Nanobody substitutions against an XRE family regulator from Massilia

The target is an XRE family transcriptional regulator from Massilia, possibly a single domain of the full protein. The site is a mostly helical surface with adjoining loops, where charged side chains lie beside a small nonpolar patch.

Target sequence: MSTTTTDRKFVTIDVNNPAYNVGELLDTVMAKLAVKNDAALSRELGVSPTIVSNIRNVKVALSAAMMIRIHDVADMSITTIRSFLIAPPK

Starting nanobody, 117 residues: QWQLVESGGGLVQAGGSLRLSCTASGFILSASLVGWYRQTAGNEREWVAFITRRGIIDYADSVKGRFTISRDNAKNTVYLQMNSLKPEDTAVYYCAAFSRGGGADSWGQGTPVTVSS

The predicted pose of the binder on its target:
């Protein structure tokens, strides 16, 4: 018996999904890191303020690389990070 | 005026339990990200747990499995149930509420917790 990839649904990031709430993710990271604004957040993450602004304003999707960076810097599990971005499982 | 008030702290023996409360007045707590923090003398505040508007929850590794955060929207209150307390949990506990795009909108005054061995 075999299973094909078409029978398995990967949960992918869809920025248009109502569950996509990257702003709340960034605010939660800021709370954990005790930083007051996106400029300070960008310094903690080691990225430009433009990158943080584009993510917050949904000009770009949150990338896998940025999820790993948040995981490493803020001690936030990948599962928790994804919980801000995808609908919860039924 | 918009305020957060922590309560429920006190003295407890190791292995014991306490439930902390964080009640908001002047604003809707369920519309905020709420975090619990703790601070010992001479140290910076340490994050303990959060609960988001959608109910996403996480804990610091040092308290995972022993502490539970929850929310009662009817009472405009967030709780921190602290079980299996250790002397290392001794601290002043603070709650904070955060809105989009910034640091904390409001902090409580703190509630002291002392865990004796």
């Amino acid at each position: 018996m075999s299973t094909t990839t078409t029978d398995r649904k990967f949960v992918t990031i869809d920025v248009n999904n109502p569950a996509y709430n990257v702003g709340e993710l960034l605010d939660t990271v800021m709370a954990k890191l005790a930083v007051k604004n996106d400029a300070a957040l960008s310094r903690e993450l080691g990225v430009s303020p433009t990158i943080v602004s584009n993510i917050r304003n949904v000009k770009v999707a949150l990338s896998a690389a940025m999820m790993i960076r948040i995981h490493d810097v803020a001690d936030m599990s990948i599962t928790t990070i994804r919980s801000f971005l995808i609908a919860p499982p039924k | 005026q918009w305020q957060l008030v922590e309560s429920g702290g006190g003295l407890v023996q190791a292995g014991g339990s306490l439930r902390l409360s964080c009640t908001a007045s002047g604003f809707i707590l369920s519309a905020s990200l709420v975090g619990w923090y703790r601070q010992t003398a001479g140290n910076e505040r340490e994050w303990v747990a959060f609960i988001t508007r959608r109910g996403i929850i996480d804990y610091a590794d040092s308290v995972k499995g022993r502490f539970t955060i929850s929310r009662d929207n009817a009472k405009n209150t967030v709780y921190l149930q602290m079980n299996s307390l250790k002397p290392e949990d001794t601290a002043v506990y603070y709650c904070a509420a955060f809105s989009r795009g910034g640091g904390a909108d409001s902090w409580g005054q703190g509630t002291p917790v002392t865990v004796s061995s």

Every structure and binding outcome here comes from computation, with nothing measured. Residues are numbered sequentially along each chain, without an antibody numbering scheme.

In the starting model, binder Leu33 in CDR1 rests on target Thr28 and Ala31. In CDR2, Phe50 lies against target Thr28, Lys32, Met76 and Phe84, with Thr52 and Ile56 also meeting Phe84, while Arg53 and Arg54 supply hydrogen bonds. Framework Tyr37 and Trp47 reach target Ala31 and Lys32, respectively. CDR3 places Phe98 on target Ala31 and uses its backbone to bond with target Asp27 and Lys36. Each variant is made from the best design so far and compared with it.

When I56F is applied, predicted binding weakens. Binder Ile56 sits against target Ser83 and Phe84, and with phenylalanine there the complex has no dependable pose. An aromatic ring is a reasonable partner for Phe84, but it may lack room in CDR2 as the loop stands. The starting design is retained.

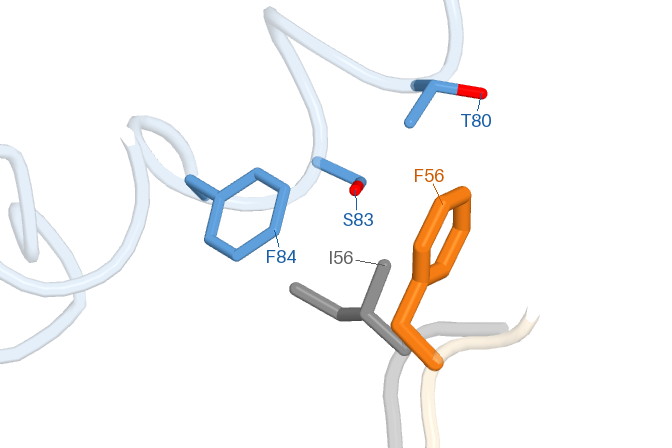
I56F beside target Thr80, Ser83 and Phe84, with the old side chain gray, the new one orange and target residues blue. Only one of the repeated predictions is pictured each time, with dashes for its possible hydrogen bonds; the description keeps to bonds found in a majority of the models.

Modelled engagement of the target by the D58Y variant wanes. Binder Asp58, in CDR2, only grazes target Lys32, Ser77 and Thr80, and the tyrosine version cannot be placed reliably. Losing a negative charge near the lysine could matter, as could the added bulk. Asp58 stays.

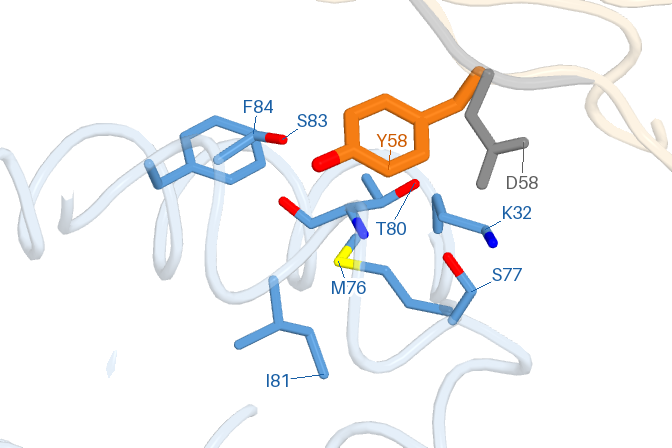
D58Y laid onto the earlier design's pose, near target Lys32, Ser77, Thr80 and Phe84.

For G103R, predicted binding is about level with the best design so far. Binder Gly103, in CDR3, makes a backbone-to-backbone hydrogen bond with target Lys36, whereas Arg103 holds no consistent contact. The contacts do not explain why that loss costs so little. The substitution is not carried forward.

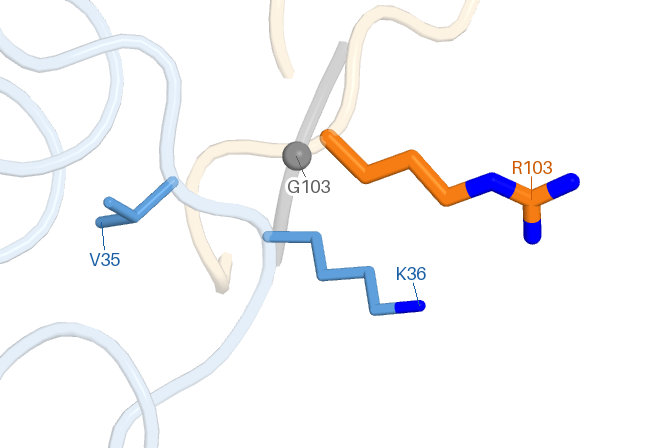
G103R with target Val35 and Lys36.

If T52Y is engineered into this binder, the target is expected to find it a looser partner. The small CDR2 residue Thr52 tucks against target Phe84. With tyrosine, the model settles on no convincing arrangement, which suggests that the space cannot take a large ring. Thr52 stays.

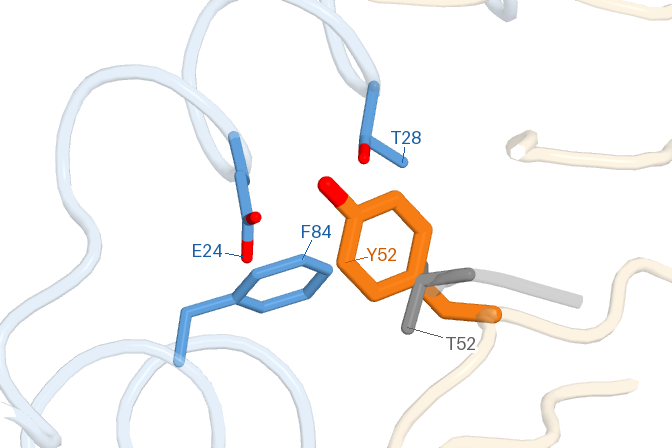
T52Y with target Glu24, Thr28 and Phe84.

With L33Q applied, the hold on the target is predicted to weaken. Binder Leu33 covers target Thr28 and Ala31, while the glutamine variant has an uncertain pose. Both target residues offer methyl groups, so a polar amide is probably a poorer match than leucine's hydrocarbon. The substitution is dropped.

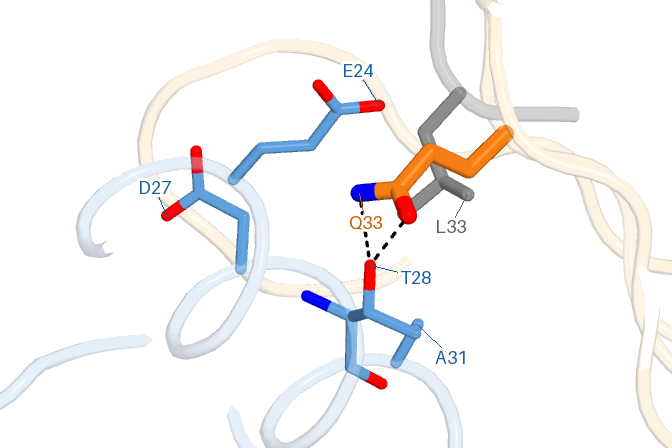
L33Q with target Glu24, Asp27, Thr28 and Ala31.

Computed engagement by the R54Q variant is essentially unchanged. Binder Arg54 hydrogen-bonds to the backbone of target Ala19, Ser83 and Phe84. Gln54 instead leans on target Glu24, and neighbouring binder Arg53 gains packing and a salt bridge with that same glutamate. The new contacts may offset the lost ones. The starting design remains the best so far.

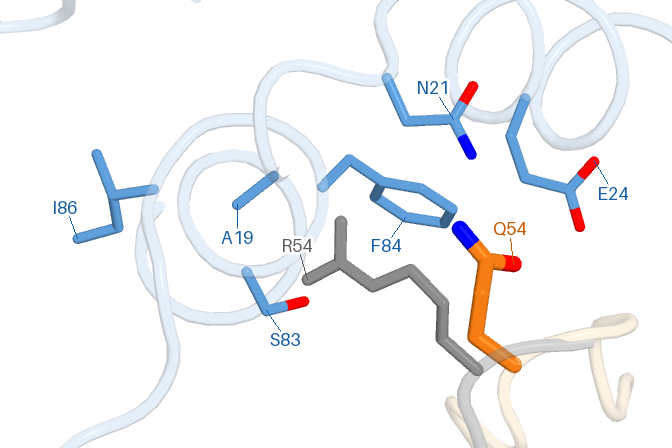
R54Q with target Ala19, Glu24, Ser83 and Phe84.

For F50L and I56F together, predicted binding improves. Binder Leu50 keeps the contacts with target Thr28 and Lys32 but gives up Met76 and Phe84. Binder Phe56 now spans target Thr28, Thr80 and Phe84, where isoleucine met Ser83 and Phe84. Elsewhere in the binder, Leu33 gains target Asp27, Thr52 leaves Phe84, and the hydrogen bonds from Arg53 to Glu24 and from Arg54 to Ala19 disappear.

Since I56F alone is unfavourable, a plausible reading is that shrinking position 50 makes room for a ring at 56. What F50L does by itself is unknown. Both substitutions are carried forward.

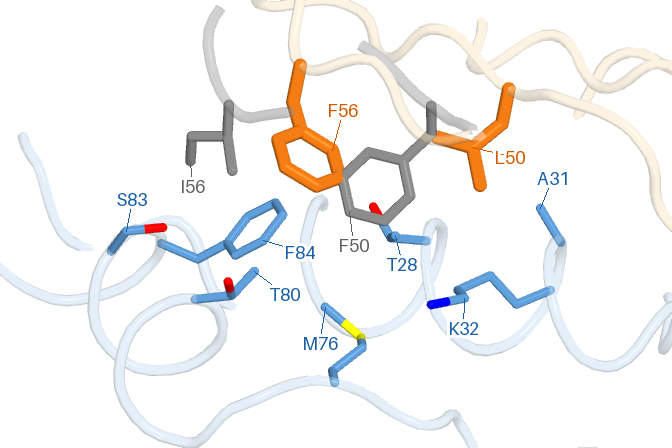
F50L and I56F with target Thr28, Lys32, Met76, Thr80 and Phe84.

If L50V is built into this new design, the target is predicted to find it much the same partner. Binder Leu50 presses on target Thr28 and Lys32, while the shorter valine only brushes Thr28 and Ala31. With Phe56 present, close packing from position 50 appears dispensable. Leu50 is kept.

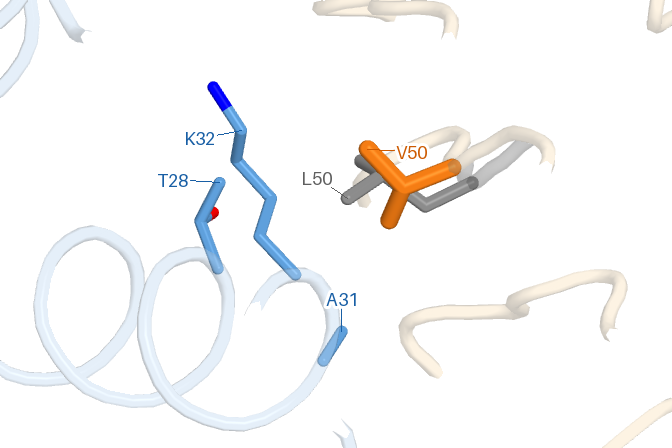
L50V with target Thr28, Ala31 and Lys32.

When R54Y is applied, modelled binding holds roughly steady. In the best design so far, binder Arg54 lies against target Glu24 and bonds to it through the backbone. Tyr54 keeps the packing, and the backbone of binder Arg53 picks up a hydrogen bond to Glu24. Position 54 again seems not to need its charge, but the substitution is not adopted.

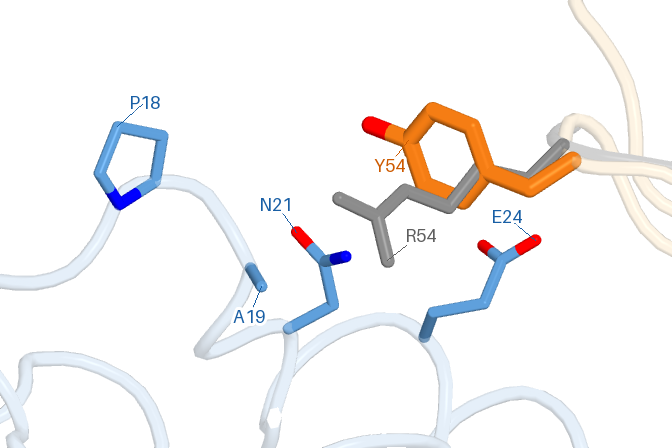
R54Y with target Pro18, Ala19, Asn21 and Glu24.

Predicted engagement by the T52Y variant, now on the Leu50 and Phe56 background, falls sharply. Here binder Thr52 both nestles against target Glu24 and hydrogen-bonds to it. Tyrosine again leaves no trustworthy pose. Its hydroxyl sits much farther from the backbone than threonine's, so it probably crowds the site without replacing the bond. Thr52 stays.

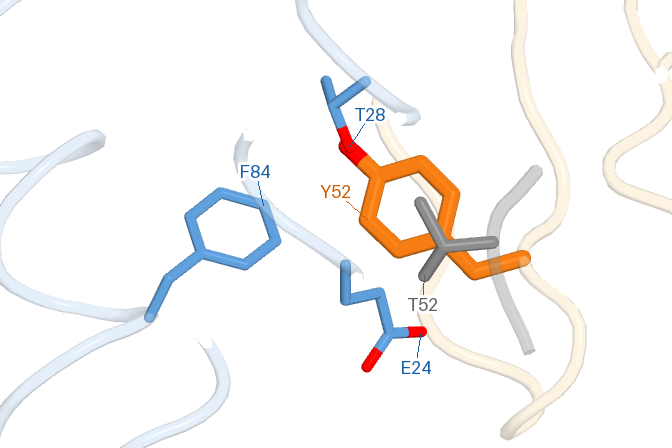
T52Y with target Glu24, Thr28 and Phe84.

For R53F with R54K, computed binding deteriorates. Binder Arg53 has a salt bridge to target Asp27, and Arg54 has its backbone bond and packing with Glu24. In the variant the pose shifts, and Phe53 and Lys54 both simply rest on Glu24. A nonpolar ring may suit this acidic patch poorly, but the effects of the two substitutions cannot be separated. Neither is kept.

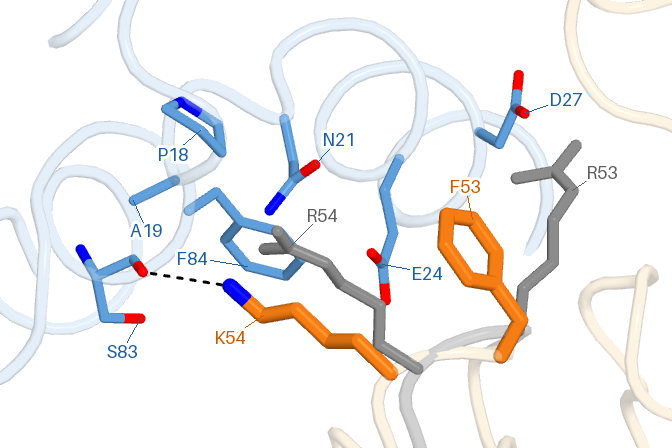
R53F and R54K with target Asn21, Glu24, Asp27 and Phe84.

If T52Y and R54H are introduced together, the target is expected to find the binder a far looser partner. Binder Thr52 and Arg54 both bond to and lie against target Glu24, and the variant has no reliable placement. T52Y alone is already very damaging, so it could account for the result, leaving histidine's effect unknown. Both are discarded.

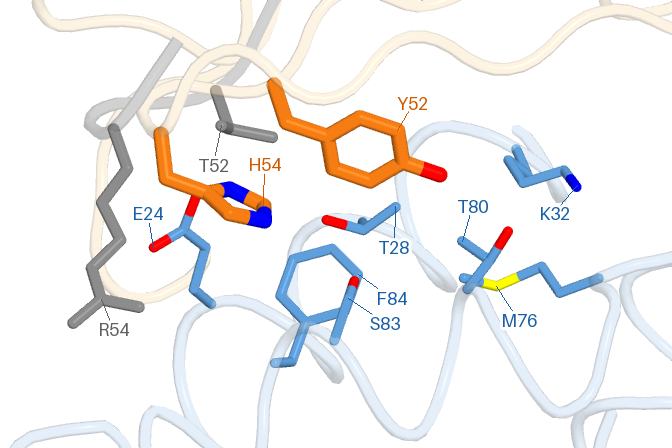
T52Y and R54H with target Glu24, Thr28, Ser83 and Phe84.

When L33Y is applied, predicted binding weakens greatly. Binder Leu33 fits against target Asp27 and Thr28, and the tyrosine variant finds no clear docking position. The ring is probably too large to sit so close to the helix. Together with L33Q, this points to a need for a medium-sized nonpolar side chain, and Leu33 stays.

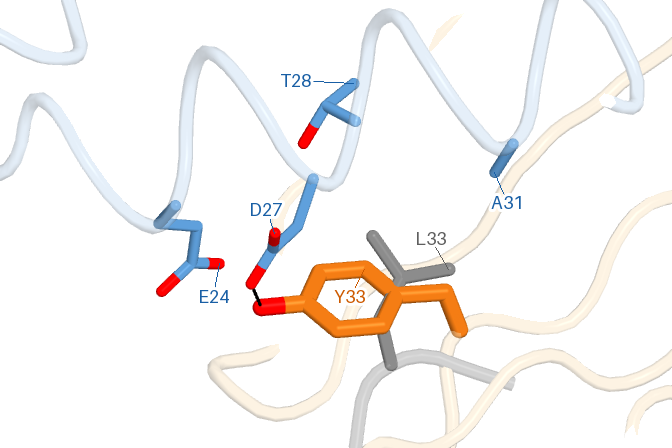
L33Y with target Glu24, Asp27, Thr28 and Ala31.

Modelled engagement by the L50H variant drops steeply. Binder Leu50 contacts target Thr28 and Lys32, whereas histidine leaves the pose unresolved. Valine is tolerated with little contact, so lost packing alone is an unlikely cause. More probably, a rigid polar ring is unwelcome between binder Phe56 and the target helix. Leu50 is retained.

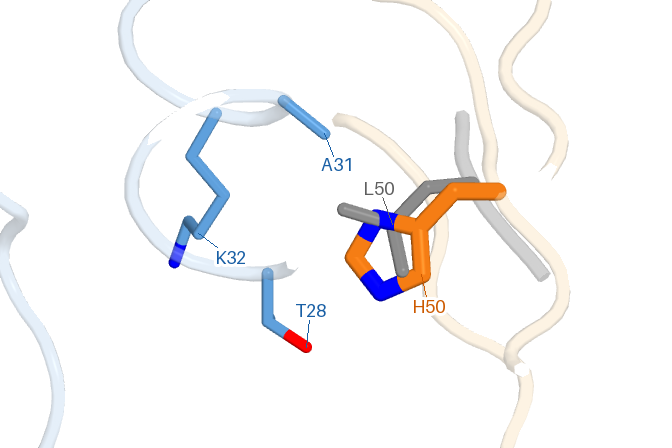
L50H with target Thr28, Ala31 and Lys32.

For R53Q, predicted binding improves on the best design so far. Binder Arg53 gives up its salt bridge to target Asp27, and Gln53 makes only a glancing contact with Glu24. These contacts do not explain the gain, though they show that a modelled salt bridge need not be a net benefit. R53Q is carried forward.

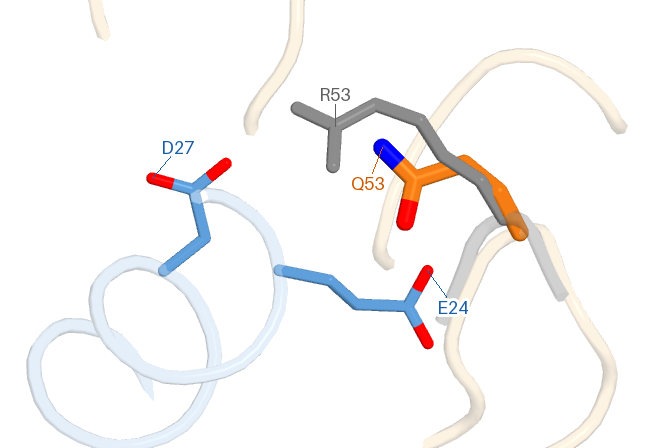
R53Q with target Glu24 and Asp27.

If G102Y is added, the target is predicted to find the binder a much tighter partner. Gly102, in CDR3, skims target Lys36, and Tyr102 itself only lightly meets Met30 and Lys36. The clearer changes are next door: the backbone of binder Arg100 gains a hydrogen bond to target Asp27, and that of Gly101 gains one to the backbone of target Asp38. Replacing a flexible glycine may steady the loop in a shape that presents these groups. G102Y is carried forward.

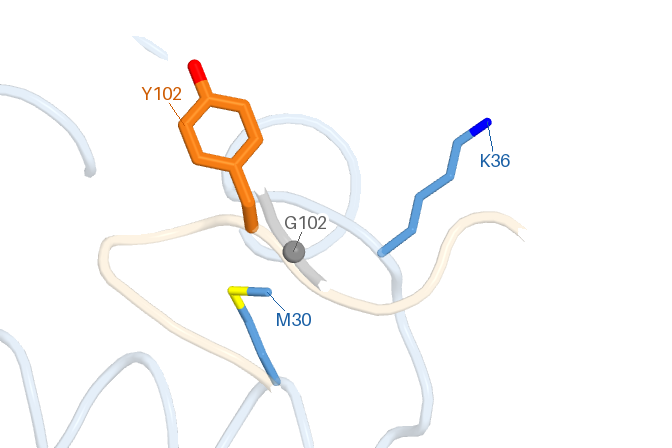
G102Y with target Met30 and Lys36.

With G101Y applied, computed binding becomes far weaker. Binder Gly101 bonds through its backbone to target Asp27 and Asp38, while Tyr101 keeps no lasting contact. The backbone bonds from binder Arg100 to Asp27 and from Gly103 to Lys36 also vanish. Glycine here probably permits a close approach or a turn that tyrosine cannot, and it stays.

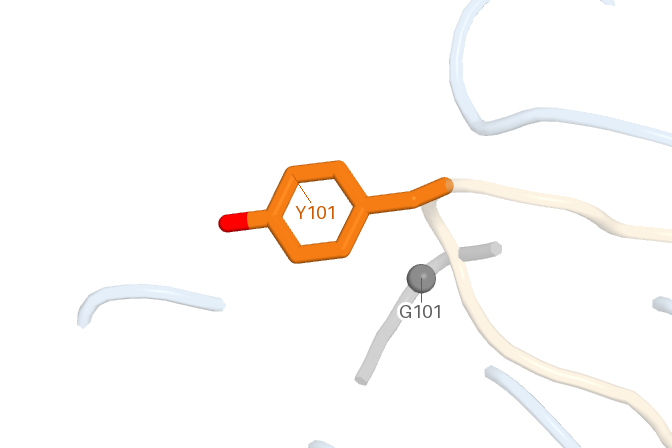
G101Y with the old binder laid onto the new pose and no target residue near enough to draw.

Predicted engagement by the variant combining F56I and Y102G, both returns to starting residues, declines greatly. Binder Ile56 touches target Phe84 but lacks the ring's reach to Thr28 and Thr80. Gly102 remains loosely near target Met30 and Lys36. Binder Thr52 regains Phe84, but Tyr37 loses its packing on target Ala34, Phe98 loses Met30, and Arg100 loses its backbone bond to Asp27. The earlier gain from G102Y suggests that its reversal contributes, while the share due to F56I is not isolated. Neither is kept.

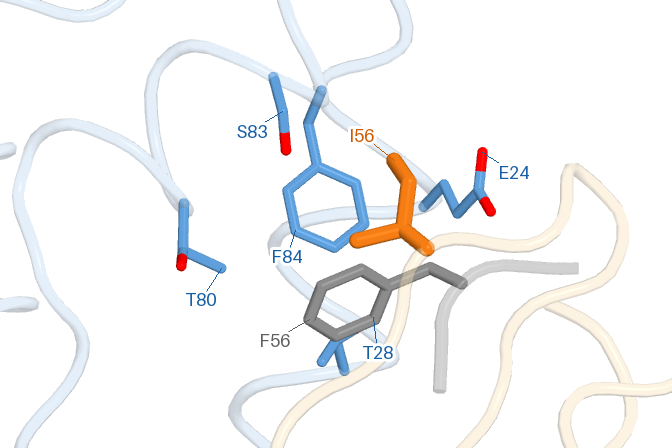
F56I with target Thr28, Thr80, Ser83 and Phe84.

The best design overall carries F50L, R53Q, I56F and G102Y. It is predicted to bind far better than the starting nanobody, and its interface is modelled with confidence.

Final sequence: QWQLVESGGGLVQAGGSLRLSCTASGFILSASLVGWYRQTAGNEREWVALITQRGFIDYADSVKGRFTISRDNAKNTVYLQMNSLKPEDTAVYYCAAFSRGYGADSWGQGTPVTVSS

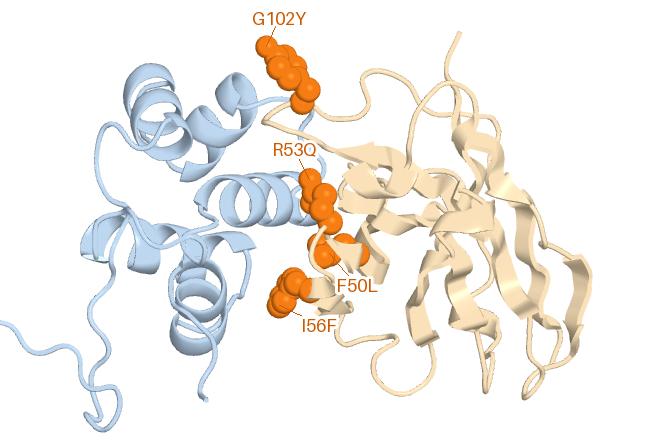
The whole final complex, with the target pale blue, the binder pale orange and the side chains that differ from the start as orange spheres.

For this target, the predictions favor nonpolar cover over the helix face around Thr28, Ala31 and Lys32. That means leucine at binder position 33, a compact aliphatic residue such as leucine or valine at 50, and, alongside that smaller residue, phenylalanine at 56 reaching target Thr80 and Phe84. Binder Tyr37, Trp47 and Phe98 complete this surface, though they are never varied. Binder Asp58, which forms a salt bridge with target Lys32 in the final model, is preferred to tyrosine.

Near target Glu24, the predictions favor a small hydrogen-bonding threonine at binder position 52 and neutral glutamine over arginine at 53, while 54 accepts arginine, glutamine or tyrosine. Along target Asp27, Lys36 and Asp38, they favor a CDR3 that binds through its backbone, with glycine at 101 and tyrosine at 102. The choices they disfavor in the binder are tyrosine at 33, 52 or 101, glutamine at 33, histidine at 50, and phenylalanine at both 50 and 56 at once.